# A nanobody interface on a phage associated protein

A tyrosine on a strand near the N-terminus of the target, a phage associated protein, was the landmark of a site made largely of strands and dotted with prolines and methionines. Nanobody variants directed at this site were each built from the best design so far and compared with it. All structures and binding effects were model predictions, and experiments might show something different.

Target sequence: MFNQTQTVTYPATFLGAKKFKGEIDGSNIDTCSVLVATPLPAQSGNAVGFTAAQMKFGDSKNFSKLENLKYPCEVMVTVEMTSTGKGMVPSLIDFQVAEKPKG

Starting nanobody: EVQLVESGGGLVQPGGSLRLSCAASGFTFSSSYMSWVRQAPGKGLEWIGRIDPDGTVQYNPSLESLVTISRDNSKNTLYLQMNSLRAEDTATYYCAREDTDGSEGDRLVFYWGQGTTVTVSS

Structure prediction before any mutation:
């Protein structure tokens, strides 16, 4: 029975990255996130295309791995999936750039 | 609201073939990107492939010769055809749809079905 966090590797497109390290209301905050191209919900047919959804990537030290990529950037991501009761939320563990000479 | 129901699993002999289905509701299937993933007993999740609304598929290279993903937008149904099955293909198979969770920041989330179990007897 697998009710635990699981890892999976799959292709994604990074649209950008952001970090924050600082103090808010006496609490230390240290984060890094990637923005991932995610299909828009088309529940009523009132939307098409993609949006940028956030995926956590540890703390701000990880930003150096992202800041010099060419965006949009095709990658293979390895993520940890965590259940939230509404679905499975991925957190980025590692990635590899999927650059190829062929177009 | 979103529902994904996999079916078609069961016991199959080595070398056999099997077609899995995923019935979708609660969203506009014809505009959605859909994926298949699997989990063998005692193993992690393995991504099989993703199909675009127009039917274009990106496969896991290690599985590409063994599987075919297709969709029928008129029936809101995703398919996984598996051929030349081996014992290592024994797993629970899930269909999945990526979305955002609607929270501030619109975090990435995947909706998965209950899965359908394929057992390849040795």
């Amino acid at each position: 029975m697998f009710n635990q966090t699981q890892t999976v590797t799959y292709p994604a497109t990074f649209l950008g990255a952001k970090k924050f390290k600082g103090e808010i209301d006496g609490s230390n905050i240290d984060t890094c996130s990637v923005l991932v191209a995610t299909p828009l919900p088309a529940q009523s047919g009132n939307a098409v295309g993609f949006t940028a959804a956030q995926m956590k990537f540890g703390d701000s030290k990880n930003f150096s791995k992202l800041e010099n990529l060419k965006y949009p950037c095709e990658v293979m991501v390895t993520v940890e999936m965590t259940s939230t009761g509404k679905g499975m939320v991925p957190s980025l563990i590692d990635f590899q750039v999927a650059e190829k000479p062929k177009g | 609201e979103v529902q994904l129901v996999e079916s078609g699993g069961g016991l199959v002999q080595p070398g056999g073939s099997l077609r899995l289905s995923c019935a979708a509701s609660g969203f506009t299937f014809s505009s959605s990107y859909m994926s298949w993933v699997r989990q063998a007993p005692g193993k992690g999740l393995e991504w099989i492939g993703r199909i675009d609304p127009d039917g274009t598929v990106q496969y896991n290279p290690s599985l590409e010769s063994l599987v075919t993903i297709s969709r029928d937008n008129s029936k809101n149904t995703l398919y996984l055809q598996m051929n030349s099955l081996r014992a290592e293909d024994t797993a629970t198979y899930y269909c999945a749809r990526e979305d955002t969770d609607g929270s501030e920041g619109d975090r990435l989330v995947f909706y998965w079905g209950q899965g359908t179990t394929v057992t390849v007897s040795s």

Residues were numbered sequentially along each chain, without an antibody numbering scheme, and all mutations were in the binder.

## CDR3 along the target strands

The mutation R107->S shortened a CDR3 arginine that only grazed target A53 and Q54. Predicted affinity was lower, and arginine stayed. Serine made the same marginal contacts, which left the loss unexplained.

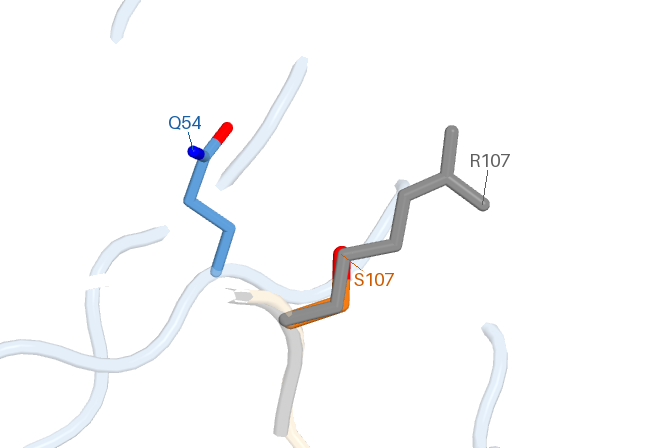
R107->S beside target Q54, with the old side chain in gray, the new one in orange and the target in blue. These views use one predicted model apiece and draw its polar contacts as dashes; the description keeps to bonds found in a majority of the models.

L108->W enlarged the next residue, which lay against target T38, A53 and P90 and shared a backbone hydrogen bond with Q54. The variant was predicted to bind far more weakly and was dropped. It could not be placed reliably on the target, possibly because the indole was too large for the space leucine occupied.

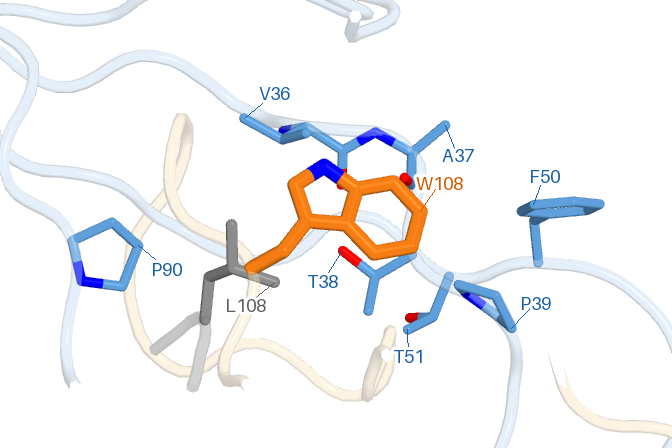
L108->W laid onto the earlier design's pose, near target V36, T38, F50 and P90.

One variant combined T28->W in CDR1 with F110->V in CDR3. T28 skimmed the target loop at A42, Q43 and S44, whereas F110 rested on target Y10, M81 and P90 and bonded backbone to backbone with M88. The pair came out far behind in the prediction and was discarded. No dependable binding geometry emerged, and this variant alone could not apportion the damage.

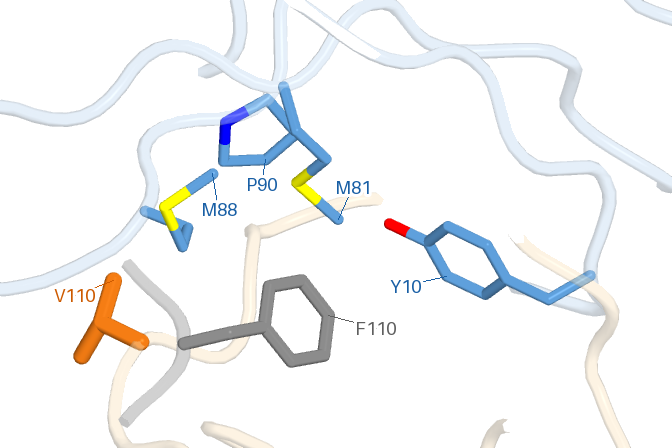
F110->V laid onto the earlier design's pose, among target Y10, M81, M88 and P90.

## CDR3 around target T38 and Q54

T100->V replaced a hydroxyl with a methyl group on a CDR3 residue touching target T38. This mutation was predicted to stabilize the complex and was carried forward. Valine kept T38 and added target A53, while binder R107 settled against target V89. Since threonine and valine are nearly the same shape, the gain probably reflected a preference for nonpolar surface here.

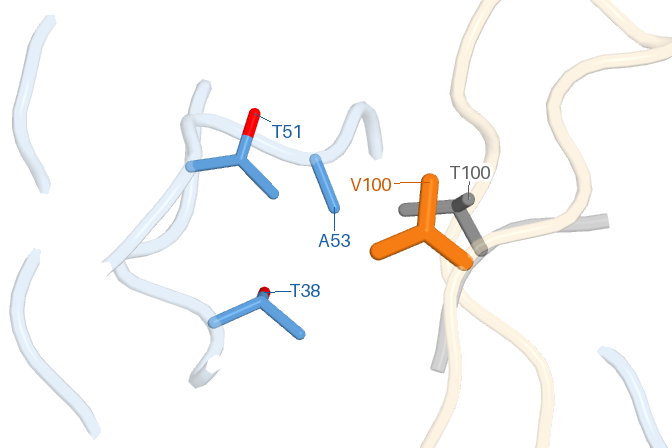
T100->V with target T38, T51 and A53.

V100->Y and R107->E together altered that valine, on target T38 and A53, and reversed the charge of the side chain lying on target V89. The variant was inferior by the score, so neither mutation was kept. Tyrosine met target T51 instead, and glutamate left V89, merely brushing A53 and Q54. Either loss of packing could have been responsible.

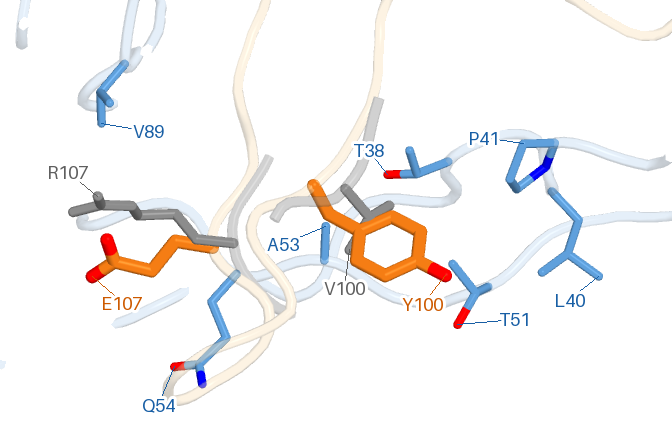
V100->Y and R107->E with target T38, T51, A53, Q54 and V89.

R107->Q put a neutral amide in place of the arginine on target V89. Predicted affinity was essentially unchanged, and the best design so far retained arginine. Glutamine preserved the V89 contact and hydrogen-bonded to the backbone of target Q54. Taken with the serine result, this suggested that side-chain length mattered more than positive charge.

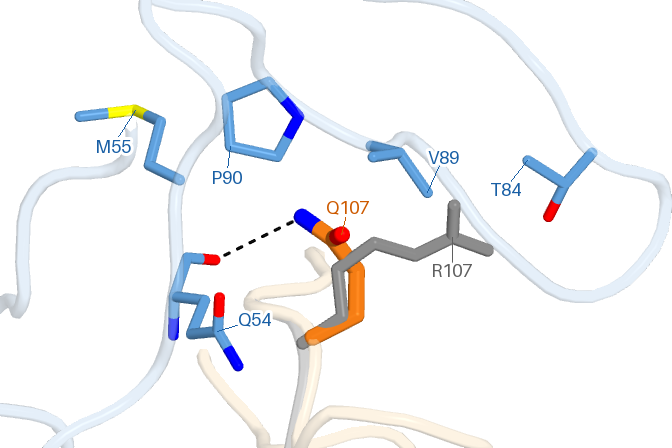
R107->Q with target Q54, M55 and V89.

Near the start of CDR3, E98->Q neutralized a glutamate that by then leaned on target T38. The variant was predicted to bind far more tightly and became the best design so far. Glutamine stayed against T38 and formed hydrogen bonds with it and with the backbone of target A37. Binder L108 also gained target V36 and M55, although framework L45 lost its backbone bond to target T7. The likely explanation was that an amide can donate hydrogen bonds, which a carboxylate cannot, and costs less to bury.

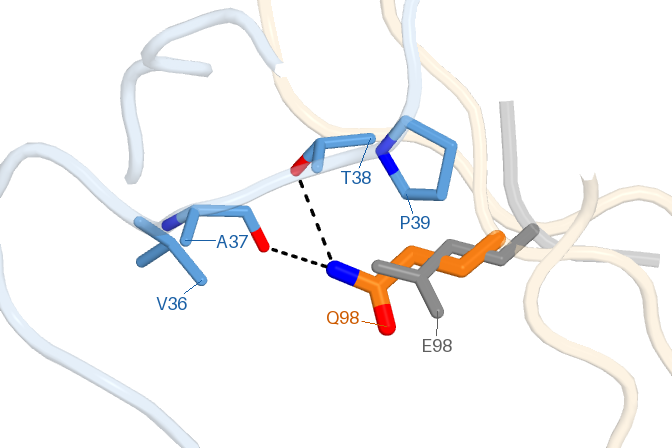
E98->Q with target V36, A37, T38 and P39.

## The target loops at P41 and K86

G102->L added a side chain to a CDR3 position that had no persistent contact with the target. It came out level in the prediction and was not adopted. Leucine reached target P41, but that contact apparently added little.

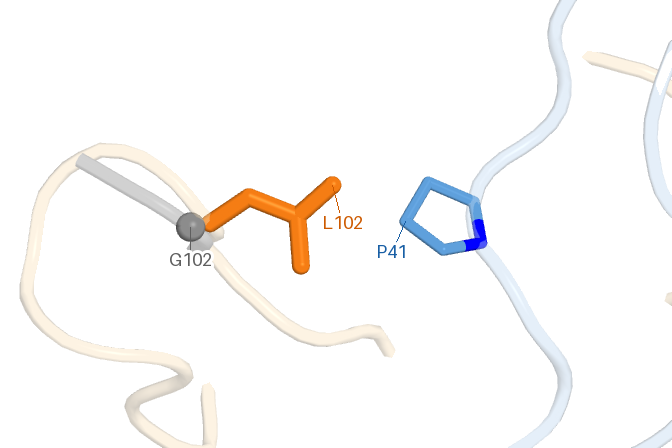
G102->L beside target P41.

Y111->N removed a CDR3 ring that lay over target K86 and G87. By the score the two designs were comparable, and tyrosine remained. Asparagine scarcely reached either residue, implying that this packing contributed little.

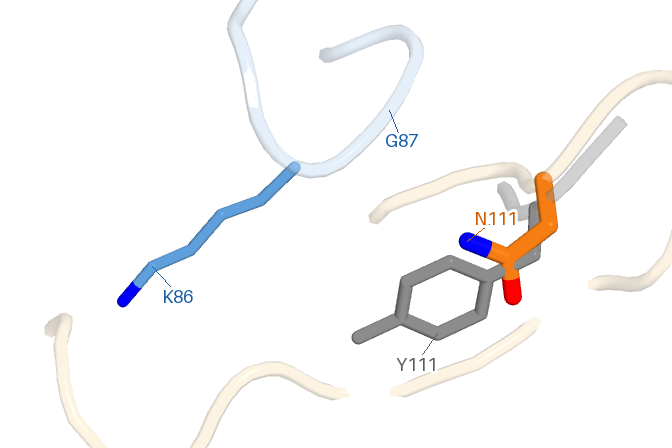
Y111->N with target K86 and G87.

## The target patches around Y10 and P39

F110->I exchanged the aromatic ring on target Y10, M81 and P90 for a branched aliphatic group. Predicted affinity was far lower, and phenylalanine was retained. Isoleucine held M81, P90 and the backbone bond to target M88, but lost Y10. Contacts elsewhere shifted both ways: binder L45 regained its bond to target T7, for example, while binder Q98 lost its bond to target A37. The missing contact between aromatic rings was a plausible cause.

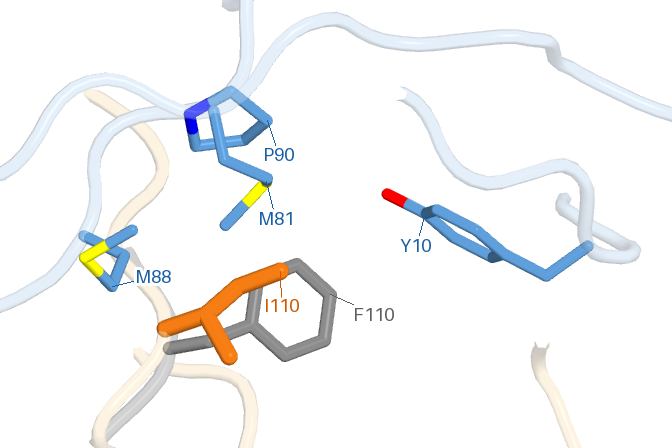
F110->I with target Y10, M81, M88 and P90.

F110->V, now on its own, placed a smaller residue at the same contact with target Y10, M81 and P90. It was predicted to destabilize the complex severely and was rejected. The bound arrangement was uncertain, but valine was presumably too short to span the patch. This mutation could therefore have accounted for the earlier result with T28->W.

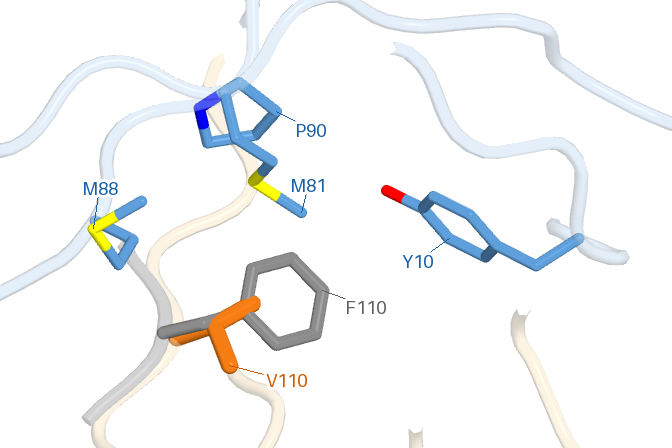
F110->V superimposed on the earlier design's pose, with target Y10, M81, M88 and P90.

F110->V was then paired with Y111->W, shrinking the residue on target Y10, M81 and P90 while enlarging its neighbor on K86 and G87. This variant was far inferior by the score and was set aside. It gave no trustworthy pose, and a larger ring next door seemed unable to replace the phenylalanine.

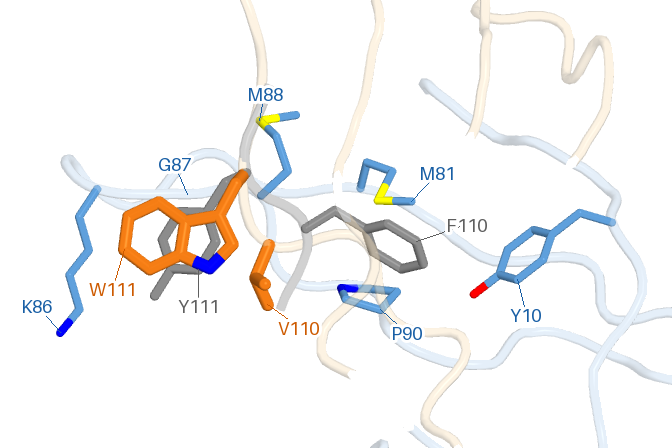
F110->V and Y111->W laid onto the earlier design's pose, near target Y10, M81, K86 and G87.

Y33->A trimmed a CDR1 ring covering target P39 and F50, and the accompanying G105->Y changed a CDR3 glycine whose backbone bonded to target Q54. The combination was predicted to bind more weakly and went no further. Y105 kept the bond, whereas A33 touched P39 but lost F50. That loss was a reasonable suspect, although neither mutation was examined alone.

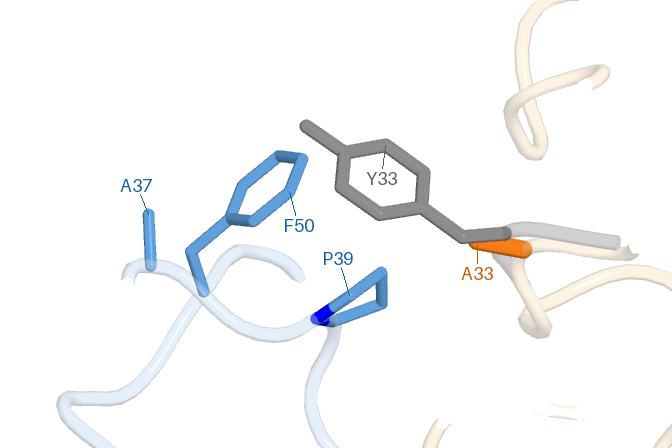
Y33->A with target A37, P39 and F50.

V100->A cut back the valine, which at this stage rested on target A53. Alanine came out far behind in the prediction, so valine stayed. Despite a new backbone bond to target P39 and some added packing nearby, the A53 contact disappeared, and binder Q98 lost its hold on target A37 and T38. Valine may thus have helped to position the glutamine as well as filling space.

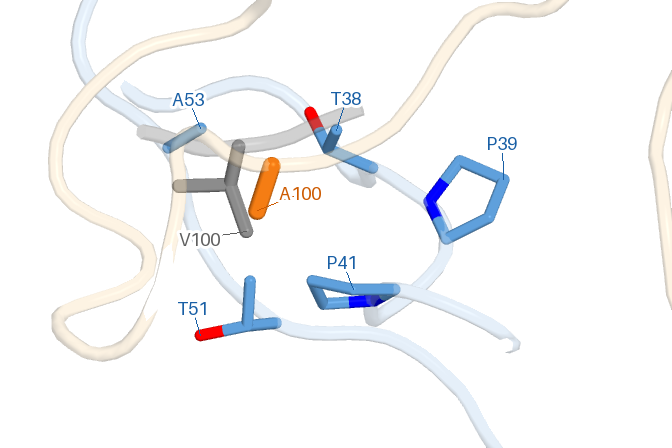
V100->A with target T38, P39, P41 and A53.

F110->W offered a larger aromatic group to target Y10, M81 and P90, the partners of the phenylalanine. Predicted affinity was lower, and the mutation was not kept. Tryptophan preserved those contacts and added a hydrogen bond to Y10, and binder L45 recovered its bond to target T7, but binder Q98 disengaged from target A37 and T38. An aromatic ring seemed to suit the patch, with the extra bulk perhaps displacing another part of CDR3.

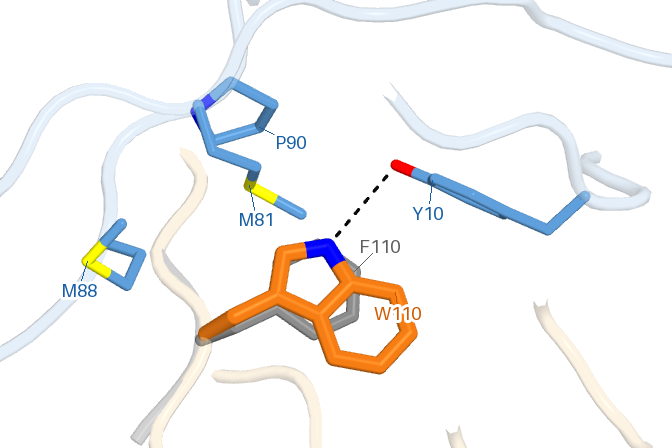
F110->W with target Y10, M81, M88 and P90.

Y33->W enlarged the ring on target P39 and F50, together with G102->L at the glycine that lacked a steady partner. This pair was superior by the score, and both mutations were carried forward. Tryptophan kept P39 and F50 and extended to target A37, while leucine again met target P41. Because G102->L alone had been neutral, the broader ring probably supplied the gain, though it may have needed the leucine.

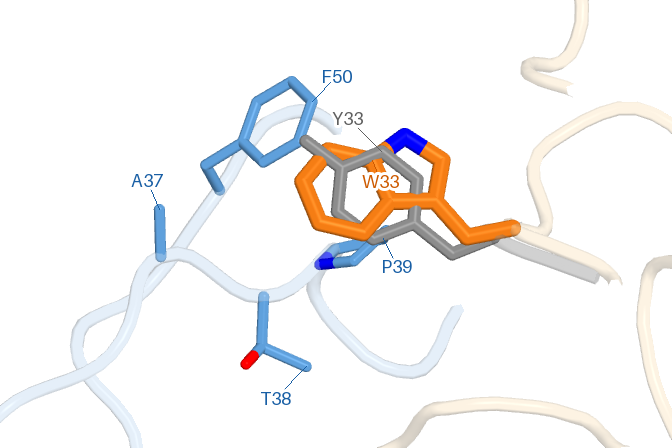
Y33->W with target A37, T38, P39 and F50.

## The patch at target M55 and the CDR1 edge

L108->I moved the branch point of a side chain nestled among target V36, A53, M55 and P90. The isomer was predicted to bind more weakly, and leucine was retained. Isoleucine kept the same partners and the backbone bond to target Q54, but binder Q98 lost its bond to target A37. Branching closer to the backbone may have altered how the loop sat.

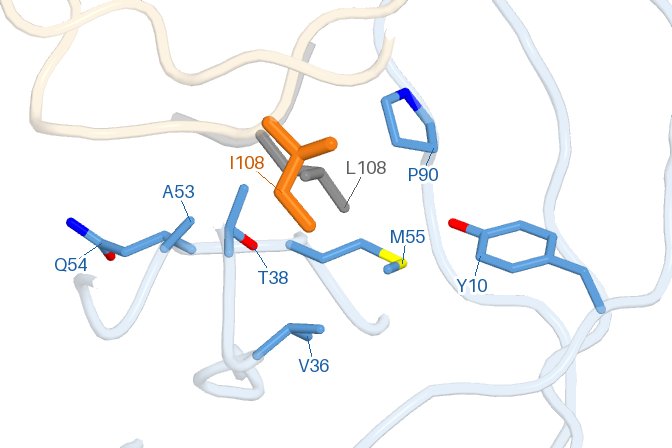
L108->I with target V36, A53, Q54, M55 and P90.

G26->Q changed a CDR1 glycine in glancing contact with target Q43. Predicted affinity hardly moved, and glycine stayed. Glutamine found no lasting partner, consistent with a position at the periphery.

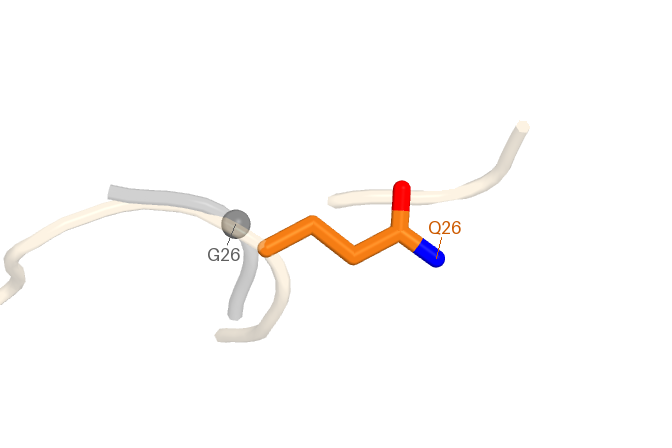
G26->Q, with no target residue close enough to be drawn.

## The interface as a whole

The best design overall carried Y33->W, E98->Q, T100->V and G102->L. Its predicted affinity was far higher than that of the starting nanobody, and its interface was modelled with confidence.

Final nanobody: EVQLVESGGGLVQPGGSLRLSCAASGFTFSSSWMSWVRQAPGKGLEWIGRIDPDGTVQYNPSLESLVTISRDNSKNTLYLQMNSLRAEDTATYYCARQDVDLSEGDRLVFYWGQGTTVTVSS

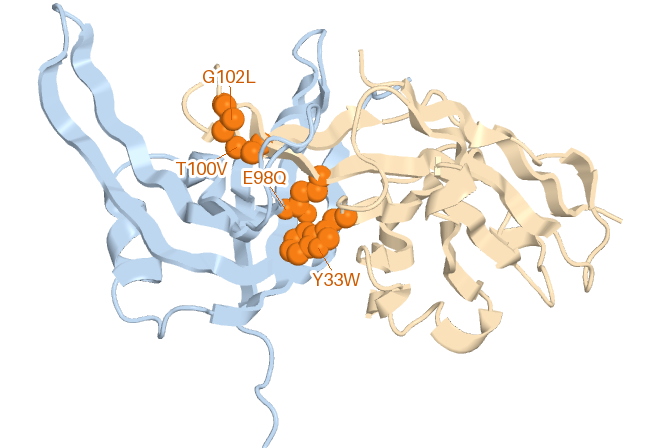
The final complex, with the target in pale blue, the binder in pale orange and side chains that differ from the start as orange spheres.

The predictions favored a binder whose CDR3 backbone paired with target Q54 and M88 and whose side chains fitted closely: phenylalanine at 110 against target Y10, M81 and P90, leucine at 108 among target V36, A53, M55 and P90, and valine at 100 beside target A53. They also favored a neutral amide at 98, bonded to target A37 and T38, and probably a broad aromatic ring at 33 over target P39 and F50. Binder position 107 accepted a long polar residue, either arginine or glutamine, while 26, 102 and 111 tolerated the single mutations tried.

The changes most strongly disfavored were an aliphatic residue at 110, tryptophan at 108, alanine at 100 and glutamate at 98. Tryptophan at 110, isoleucine at 108 and serine at 107 carried smaller predicted penalties. Several disfavored variants kept their local contacts while loosening binder Q98, so the predictions favored nonpolar packing that also left its hydrogen bonds intact.